Client: What is the target, and where is its site?

Consultant: It is a TNase-like domain-containing protein from Nocardioides sp. Root190. The site spans helices, strands and loops, mixing aromatic and charged side chains. All structures and binding outcomes here are computed, not measured.

Client: The target sequence is: MWRLQSRDGQLIAQLIVRSVGMPWIEANVVAGPVWDEHADLLISEFEANERAIETDDWNEADRLYGKVRSVTVLLNPDGIVVPEYLLHTDGTTARWRWHDEPFD

The starting binder, a nanobody, is: EVQLVESGGGLVQAGGSLRLFCAASGFTISGAEMAWLRQAPGKRREWVALISSSGSARYADSVKDRFTISRDNAKNTVSLQMNSLKPEDTAIYFCARPLKQDRILWGQGTQVTVSS

Structure prediction before any mutation:
């Protein structure tokens, strides 16, 4: 089971995989104990990404992604920290892709 | 100007092989994830293969064990070796660079036609 955690190790969300595509993994979100503390940021990033797709202006999406990465950690099913990921969630579902190394 | 230019497409009989090439200009691929996608007539564009900057490759189930993605950082190129081609592989093949977020840089595409 994939997990999104705060940087101090608290559970933000469990990610229950419903499909594994390429490159995106998709999951249902099960809110963890500190979900409410992080929900506004995560949903704001999702909304900024949706706007950027329409407008081709990626500045706000990039800024919010940087914030998400600064306060979150993604763990794979083996409990190993993922070095690089791009995750979007509307609070009910999530999708992400990941790398062994930084994207850029 | 950043560009991706595909080449190597053509007509091939089922069971045959073809190698696609992608030349990148305006950026260096050595730090970038690179990909091949394809679009068959009347279908949605689908991911075919992905290669990380370190050379780790992933494939769609429909092409696994038949296609091989490779990168040549010194030549700034990506290639796709396609073996055991099927009529279902007929499509326009696009070289792509996935960026941060959902942004993707695309090439113009090269047509592959597999006749039965």
């Amino acid at each position: 089971m994939w997990r999104l955690q705060s940087r101090d190790g608290q559970l933000i969300a469990q990610l229950i995989v419903r499909s594994v595509g390429m490159p995106w993994i998709e999951a249902n979100v099960v809110a963890g104990p500190v979900w409410d503390e992080h929900a506004d940021l995560l949903i704001s990033e999702f909304e900024a990404n949706e706007r950027a797709i329409e407008t081709d202006d990626w500045n706000e999406a990039d800024r919010l992604y940087g914030k998400v990465r600064s306060v979150t950690v993604l763990l794979n099913p083996d409990g190993i920290v993922v070095p690089e990921y791009l995750l979007h969630t509307d609070g009910t579902t999530a999708r992400w892709r990941w790398h062994d190394e930084p994207f850029d | 100007e950043v560009q991706l230019v595909e080449s190597g497409g053509g007509l091939v009989q089922a069971g045959g092989s073809l190698r696609l090439f992608c030349a990148a200009s305006g950026f260096t691929i050595s730090g970038a994830e690179m990909a091949w996608l394809r679009q068959a007539p009347g279908k949605r564009r689908e991911w075919v293969a992905l290669i990380s900057s370190s050379g780790s490759a992933r494939y769609a189930d429909s092409v696994k064990d038949r296609f091989t993605i490779s990168r040549d950082n010194a030549k700034n190129t990506v290639s796709l070796q396609m073996n055991s081609l099927k009529p279902e592989d007929t499509a326009i093949y696009f070289c792509a660079r996935p960026l941060k977020q959902d942004r993707i840089l695309w090439g113009q595409g090269t047509q592959v036609t597999v006749s039965s």

How do they meet?

Consultant: With residues numbered sequentially along each chain, the binder's CDR1 and CDR2 reach target R97, H99 and E101. Binder W47 and L50 rest on target M22, while CDR3 meets target W24, W58, R95 and their neighbours.

Client: Is R97N, in the binder's CDR3, a gain or a loss for binding?

Consultant: Predicted to be a wash, so it is dropped. Arginine forms a salt bridge with target D104, while asparagine finds no lasting partner. The bridge seems dispensable in this design.

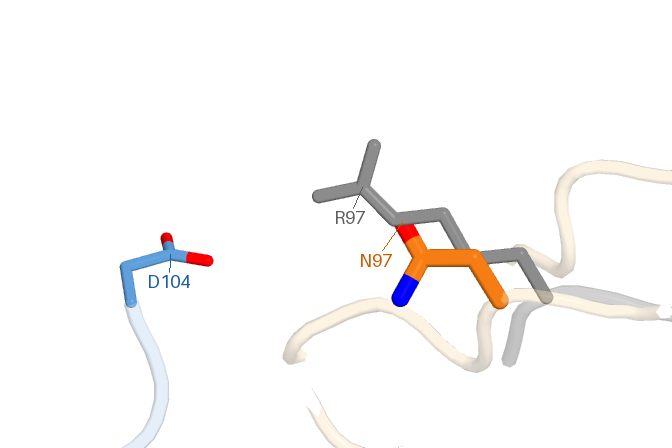
R97N beside target D104, with the old side chain gray, the new one orange and target residues blue. Throughout, dashed lines are the polar contacts of just the one model drawn; the description keeps to bonds found in a majority of the models.

Client: Does E33Q, in CDR1, weaken or strengthen the association?

Consultant: Neither, by prediction, and binder E33 stays. Glutamine still lies against target H99 but loses the hydrogen bond to it and the salt bridge to target R97. New CDR3 contacts, including a salt bridge to target D62, may compensate.

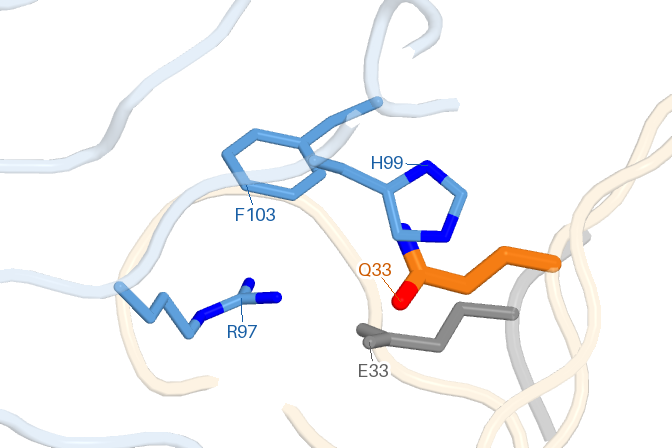
E33Q with target R97, H99 and F103.

Client: Which way does S52V, in CDR2, shift affinity?

Consultant: Upward in the model, making this the best design so far. Serine only grazes target H99 and E101, whereas valine settles against H99. Its branched, nonpolar surface probably fits that ring better.

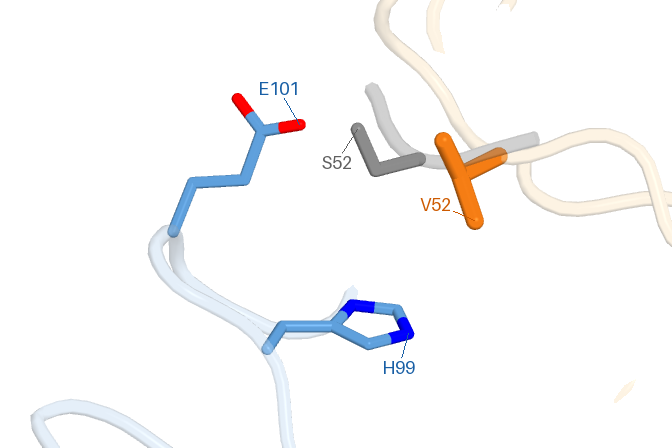
S52V with target H99 and E101.

Client: With L99I in CDR3, does it bind less or more avidly than the best design so far?

Consultant: Far more avidly, by prediction, and the swap is kept. Leucine only brushes target R97, and isoleucine only brushes target D104, which explains little. However, binder E33 and V52 now pack against target F103, and binder S53 pairs backbones with it. Isoleucine branches closer to the backbone and may help indirectly, by adjusting how the loops sit.

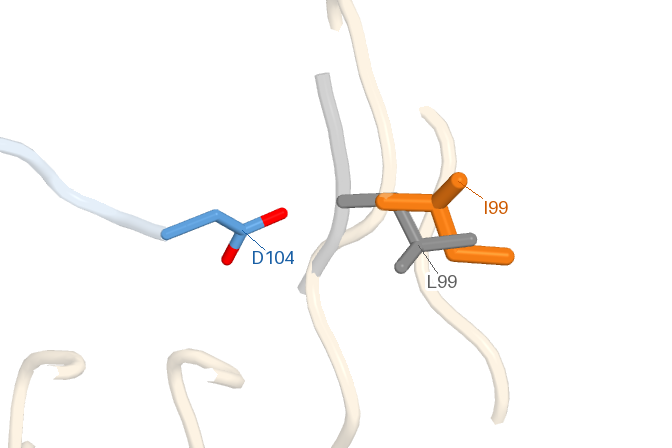
L99I with target D104.

Client: Weaker or stronger: the binder with V52N and I99L together?

Consultant: Predicted to be much weaker, so neither is kept. Asparagine holds target H99 but not F103, and leucine gains a backbone hydrogen bond to target R97. Binder E33 and S53 also lose target F103. Undoing the previous swap plausibly contributes, but this trial cannot apportion the loss.

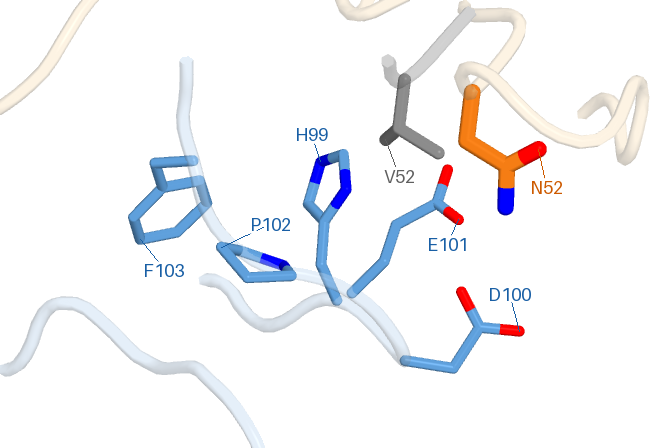
V52N with target H99, E101 and F103.

Client: Is R58Y, in CDR2, a gain or a loss?

Consultant: A large predicted loss, so arginine stays. It hydrogen-bonds to the backbone of target W98 and lies against target H99, a reach that a rigid ring may not reproduce. The tyrosine variant cannot be placed reliably, so its contacts are unknown.

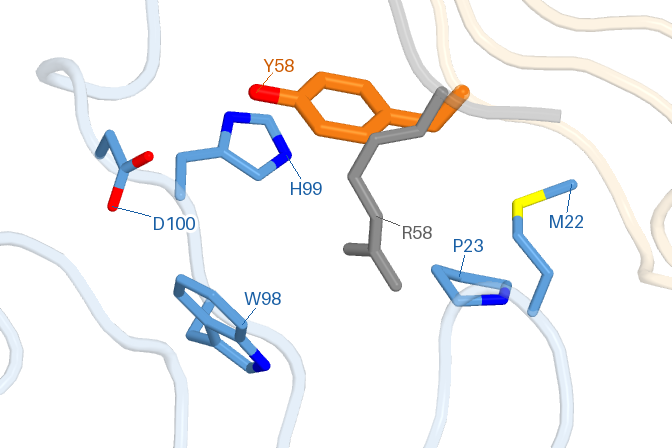
R58Y with target M22, W98 and H99.

Client: Do S53G and S54A, both in CDR2, weaken or strengthen the association?

Consultant: They strengthen it in the model, and both carry forward. Glycine keeps the backbone bond to target F103 but gives up serine's contacts with target D104, and alanine loses a hydrogen bond to target E101. Meanwhile, binder S56 gains hydrogen bonds to target H99 and E101. The loop may now settle more comfortably, though neither swap can be credited alone.

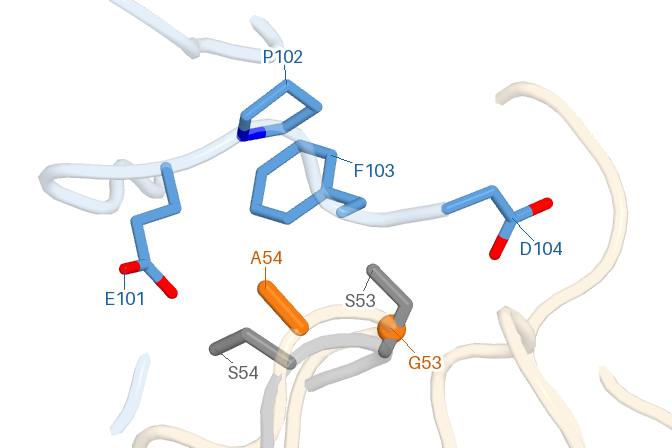
S53G and S54A with target E101, F103 and D104.

Client: In which direction does E33M move affinity?

Consultant: Sharply downward, by prediction, and it is discarded. Glutamate pairs with target R97, rests on target F103 and makes a backbone hydrogen bond with target D104. Methionine yields no trustworthy arrangement. Since glutamine is tolerated in the starting design, polarity may matter more than charge.

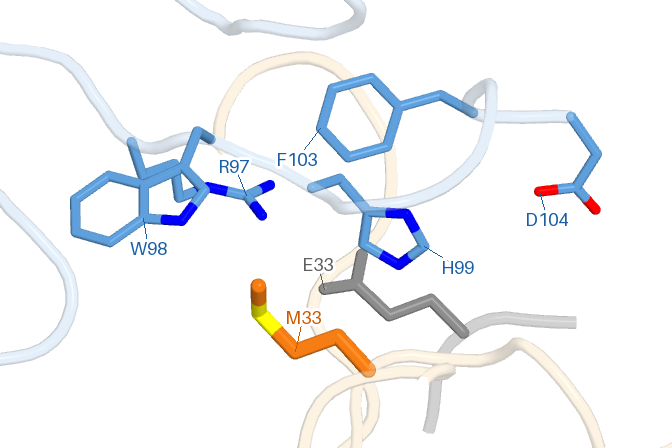
E33M with target R97, F103 and D104.

Client: Does the K100H variant, changed in CDR3, bind less or more avidly?

Consultant: About equally avidly in the model, so lysine stays. Both touch target D62. Histidine adds a hydrogen bond to it and contact with target W58, without evident benefit.

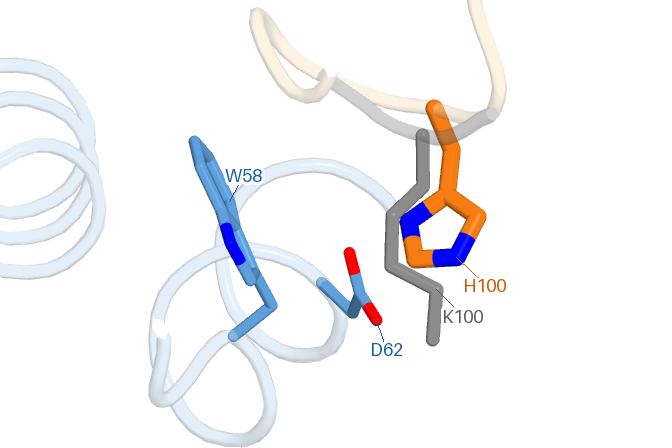
K100H with target W58 and D62.

Client: Weaker or stronger with L50T, in CDR2?

Consultant: Much weaker, by prediction, so leucine remains. It covers target M22, while threonine makes no stable contact, and binder W47 also loses target M22 and P23. A short, polar side chain probably leaves this hydrophobic patch underfilled.

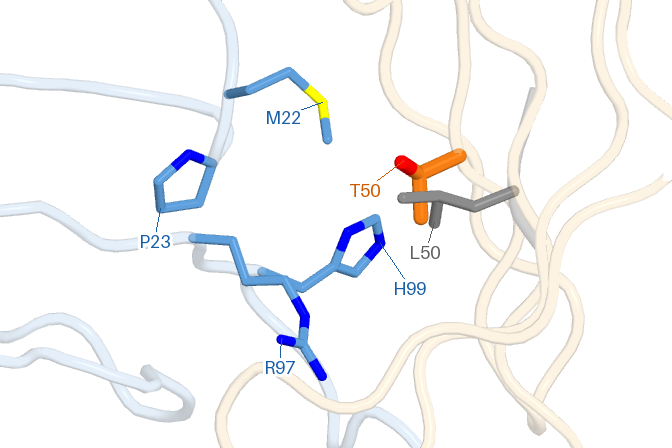
L50T with target M22 and P23.

Client: Is A54L, in CDR2, a gain or a loss?

Consultant: Seemingly neither, going by the prediction, so alanine stays. It only skims target E101, while leucine lies against it. Extra nonpolar surface probably earns little beside a charged side chain.

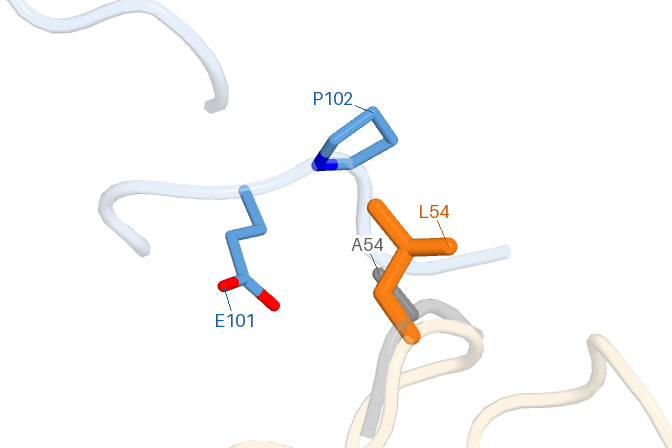
A54L with target E101 and P102.

Client: Does the binder's R97Y weaken or strengthen the association?

Consultant: It is predicted to weaken it, and is set aside. Tyrosine replaces the salt bridge to target D104 with nothing lasting. Binder E33 also loses its bond to target D104, and binder D102 leaves target I53. Asparagine loses the same bridge harmlessly in the starting design, so ring bulk or the changed surroundings may matter.

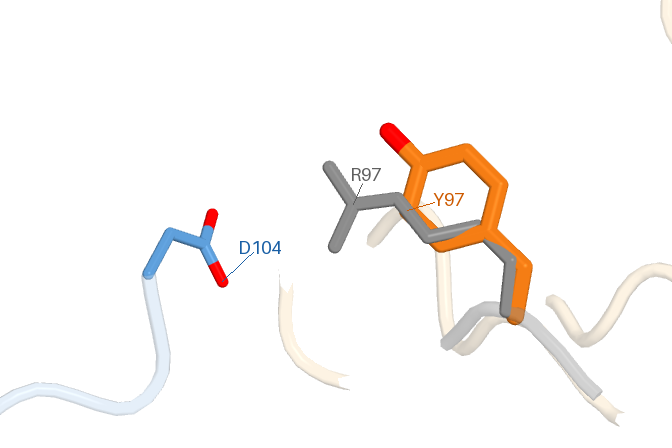
R97Y with target D104.

Client: Which way do D102Y and R103F, both in CDR3, shift affinity?

Consultant: Steeply downward in the model, and both are dropped. Aspartate nestles among target W24, N49 and I53, hydrogen-bonds to target N49 and H88, and pairs with target R95. Arginine forms a salt bridge with target D56 and leans on target W58. Afterwards, tyrosine touches only target W58, and phenylalanine has no consistent partner. Losing this polar network probably explains the drop, though each swap's share is unknown.

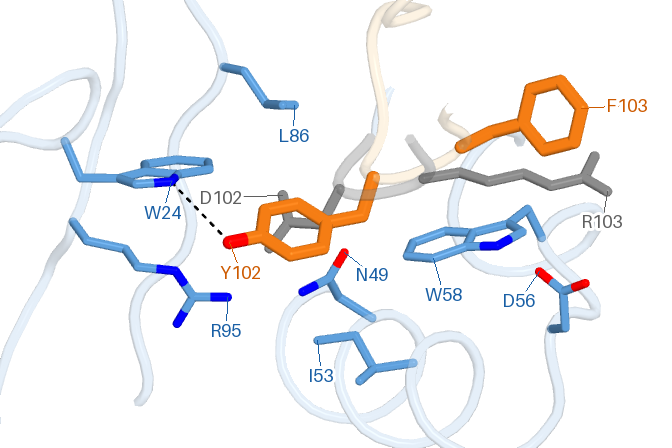
D102Y and R103F with target W24, N49, I53, D56, W58 and R95.

Client: With S56F in CDR2, does it bind less or more avidly?

Consultant: Far less avidly, by prediction, so serine stays. Its hydrogen bonds to target H99 and E101 give way to a glancing contact with E101. Binder E33, V52 and G53 all lose target F103 too, suggesting that the ring disturbs the fit against this whole target loop.

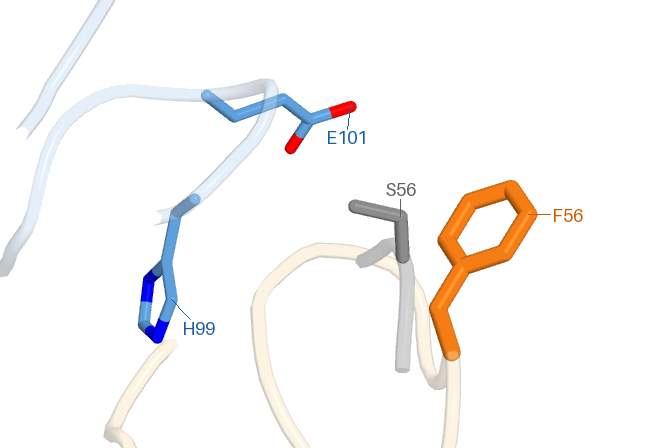
S56F with target H99 and E101.

Client: Weaker or stronger: the binder with G53F?

Consultant: Much weaker in the model, and glycine remains. Phenylalanine keeps the backbone bond to target F103 and adds contact with target D104, so the contacts do not explain the loss. A bulky ring may strain the loop.

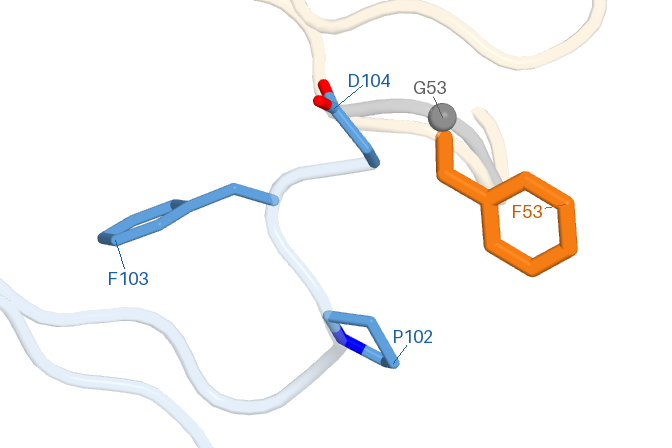
G53F with target P102, F103 and D104.

Client: Are G31M in CDR1 and R97D in CDR3, together, a gain or a loss?

Consultant: A large predicted loss, and neither is kept. Glycine grazes target D104 and arginine pairs with it, but the variant has no dependable bound structure. Aspartate might repel target D104, or methionine might distort CDR1, and this trial cannot separate them.

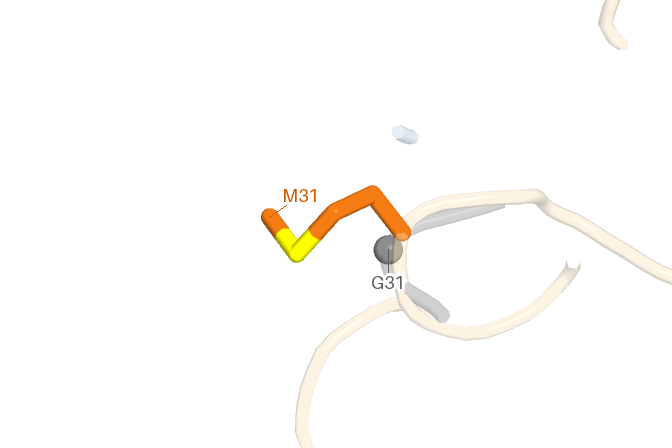
G31M, with the variant laid onto the earlier design's pose and no target residue close enough to draw.

Client: Does L50F weaken or strengthen the association?

Consultant: Neither, as computed, so leucine stays. Phenylalanine retains target M22 and also reaches target P23 and H99. Taken with L50T, this suggests that the position needs hydrophobic bulk and that leucine supplies enough.

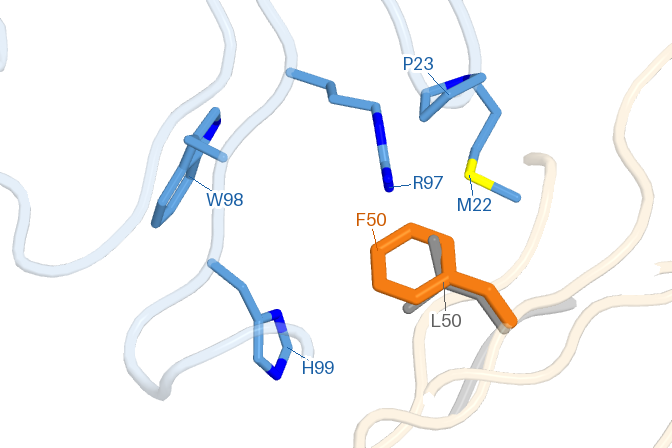
L50F with target M22, P23 and H99.

Client: In which direction does V52S shift affinity?

Consultant: Predicted affinity falls sharply, so valine stays. Serine trades packing against target H99 and F103 for a hydrogen bond to target E101, and binder S56 loses its bond to target H99. As with S52V, nonpolar contact seems to suit this spot better.

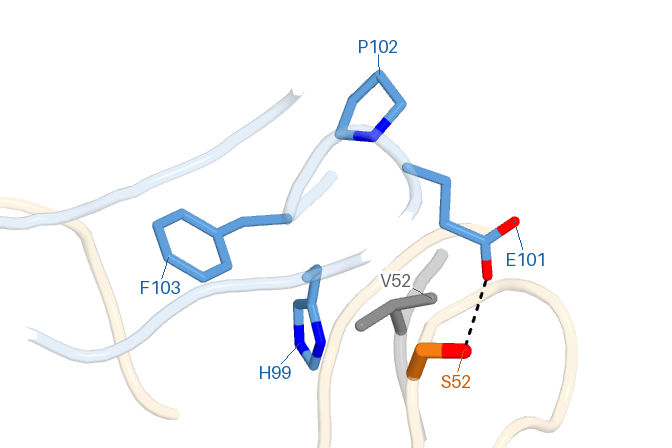
V52S with target H99, E101 and F103.

Client: Which design is best overall?

Consultant: The one carrying S52V, S53G, S54A and L99I. It is predicted to bind far better than the start, with a confidently modelled interface. Its sequence is: EVQLVESGGGLVQAGGSLRLFCAASGFTISGAEMAWLRQAPGKRREWVALIVGAGSARYADSVKDRFTISRDNAKNTVSLQMNSLKPEDTAIYFCARPIKQDRILWGQGTQVTVSS

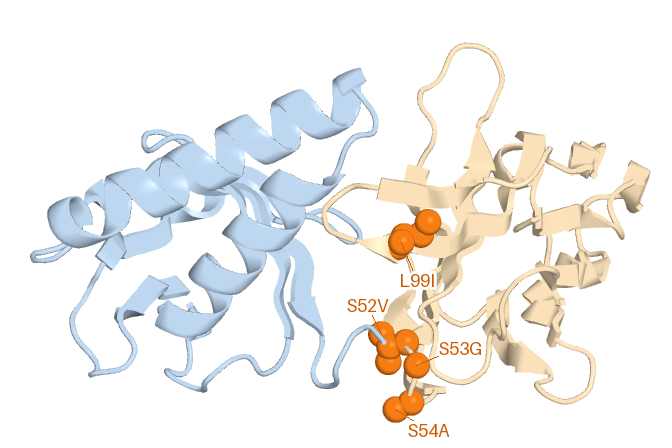
The whole final complex, with the target pale blue, the binder pale orange and the side chains that differ from the start as orange spheres.

Client: What does this target want from a binder?

Consultant: The predictions favor nonpolar cover for target M22, from binder W47 and a leucine or phenylalanine at 50, and valine at 52 against target H99 and F103. They favor isoleucine over leucine at binder 99, apparently for an indirect effect, and a small residue at 53.

Around that packing, they favor polar partners: binder E33 facing target R97, binder S56 bonding to target H99 and E101, and binder R58 reaching the backbone of target W98. Binder D102 and R103, tested only as a pair, complement the charges of target R95 and D56. Binder positions 54 and 100 seem more forgiving.

The predictions argue against small polar residues at binder 50 or 52, methionine at 33, and aromatic rings at 53, 56, 58, 97 or the 102–103 pair.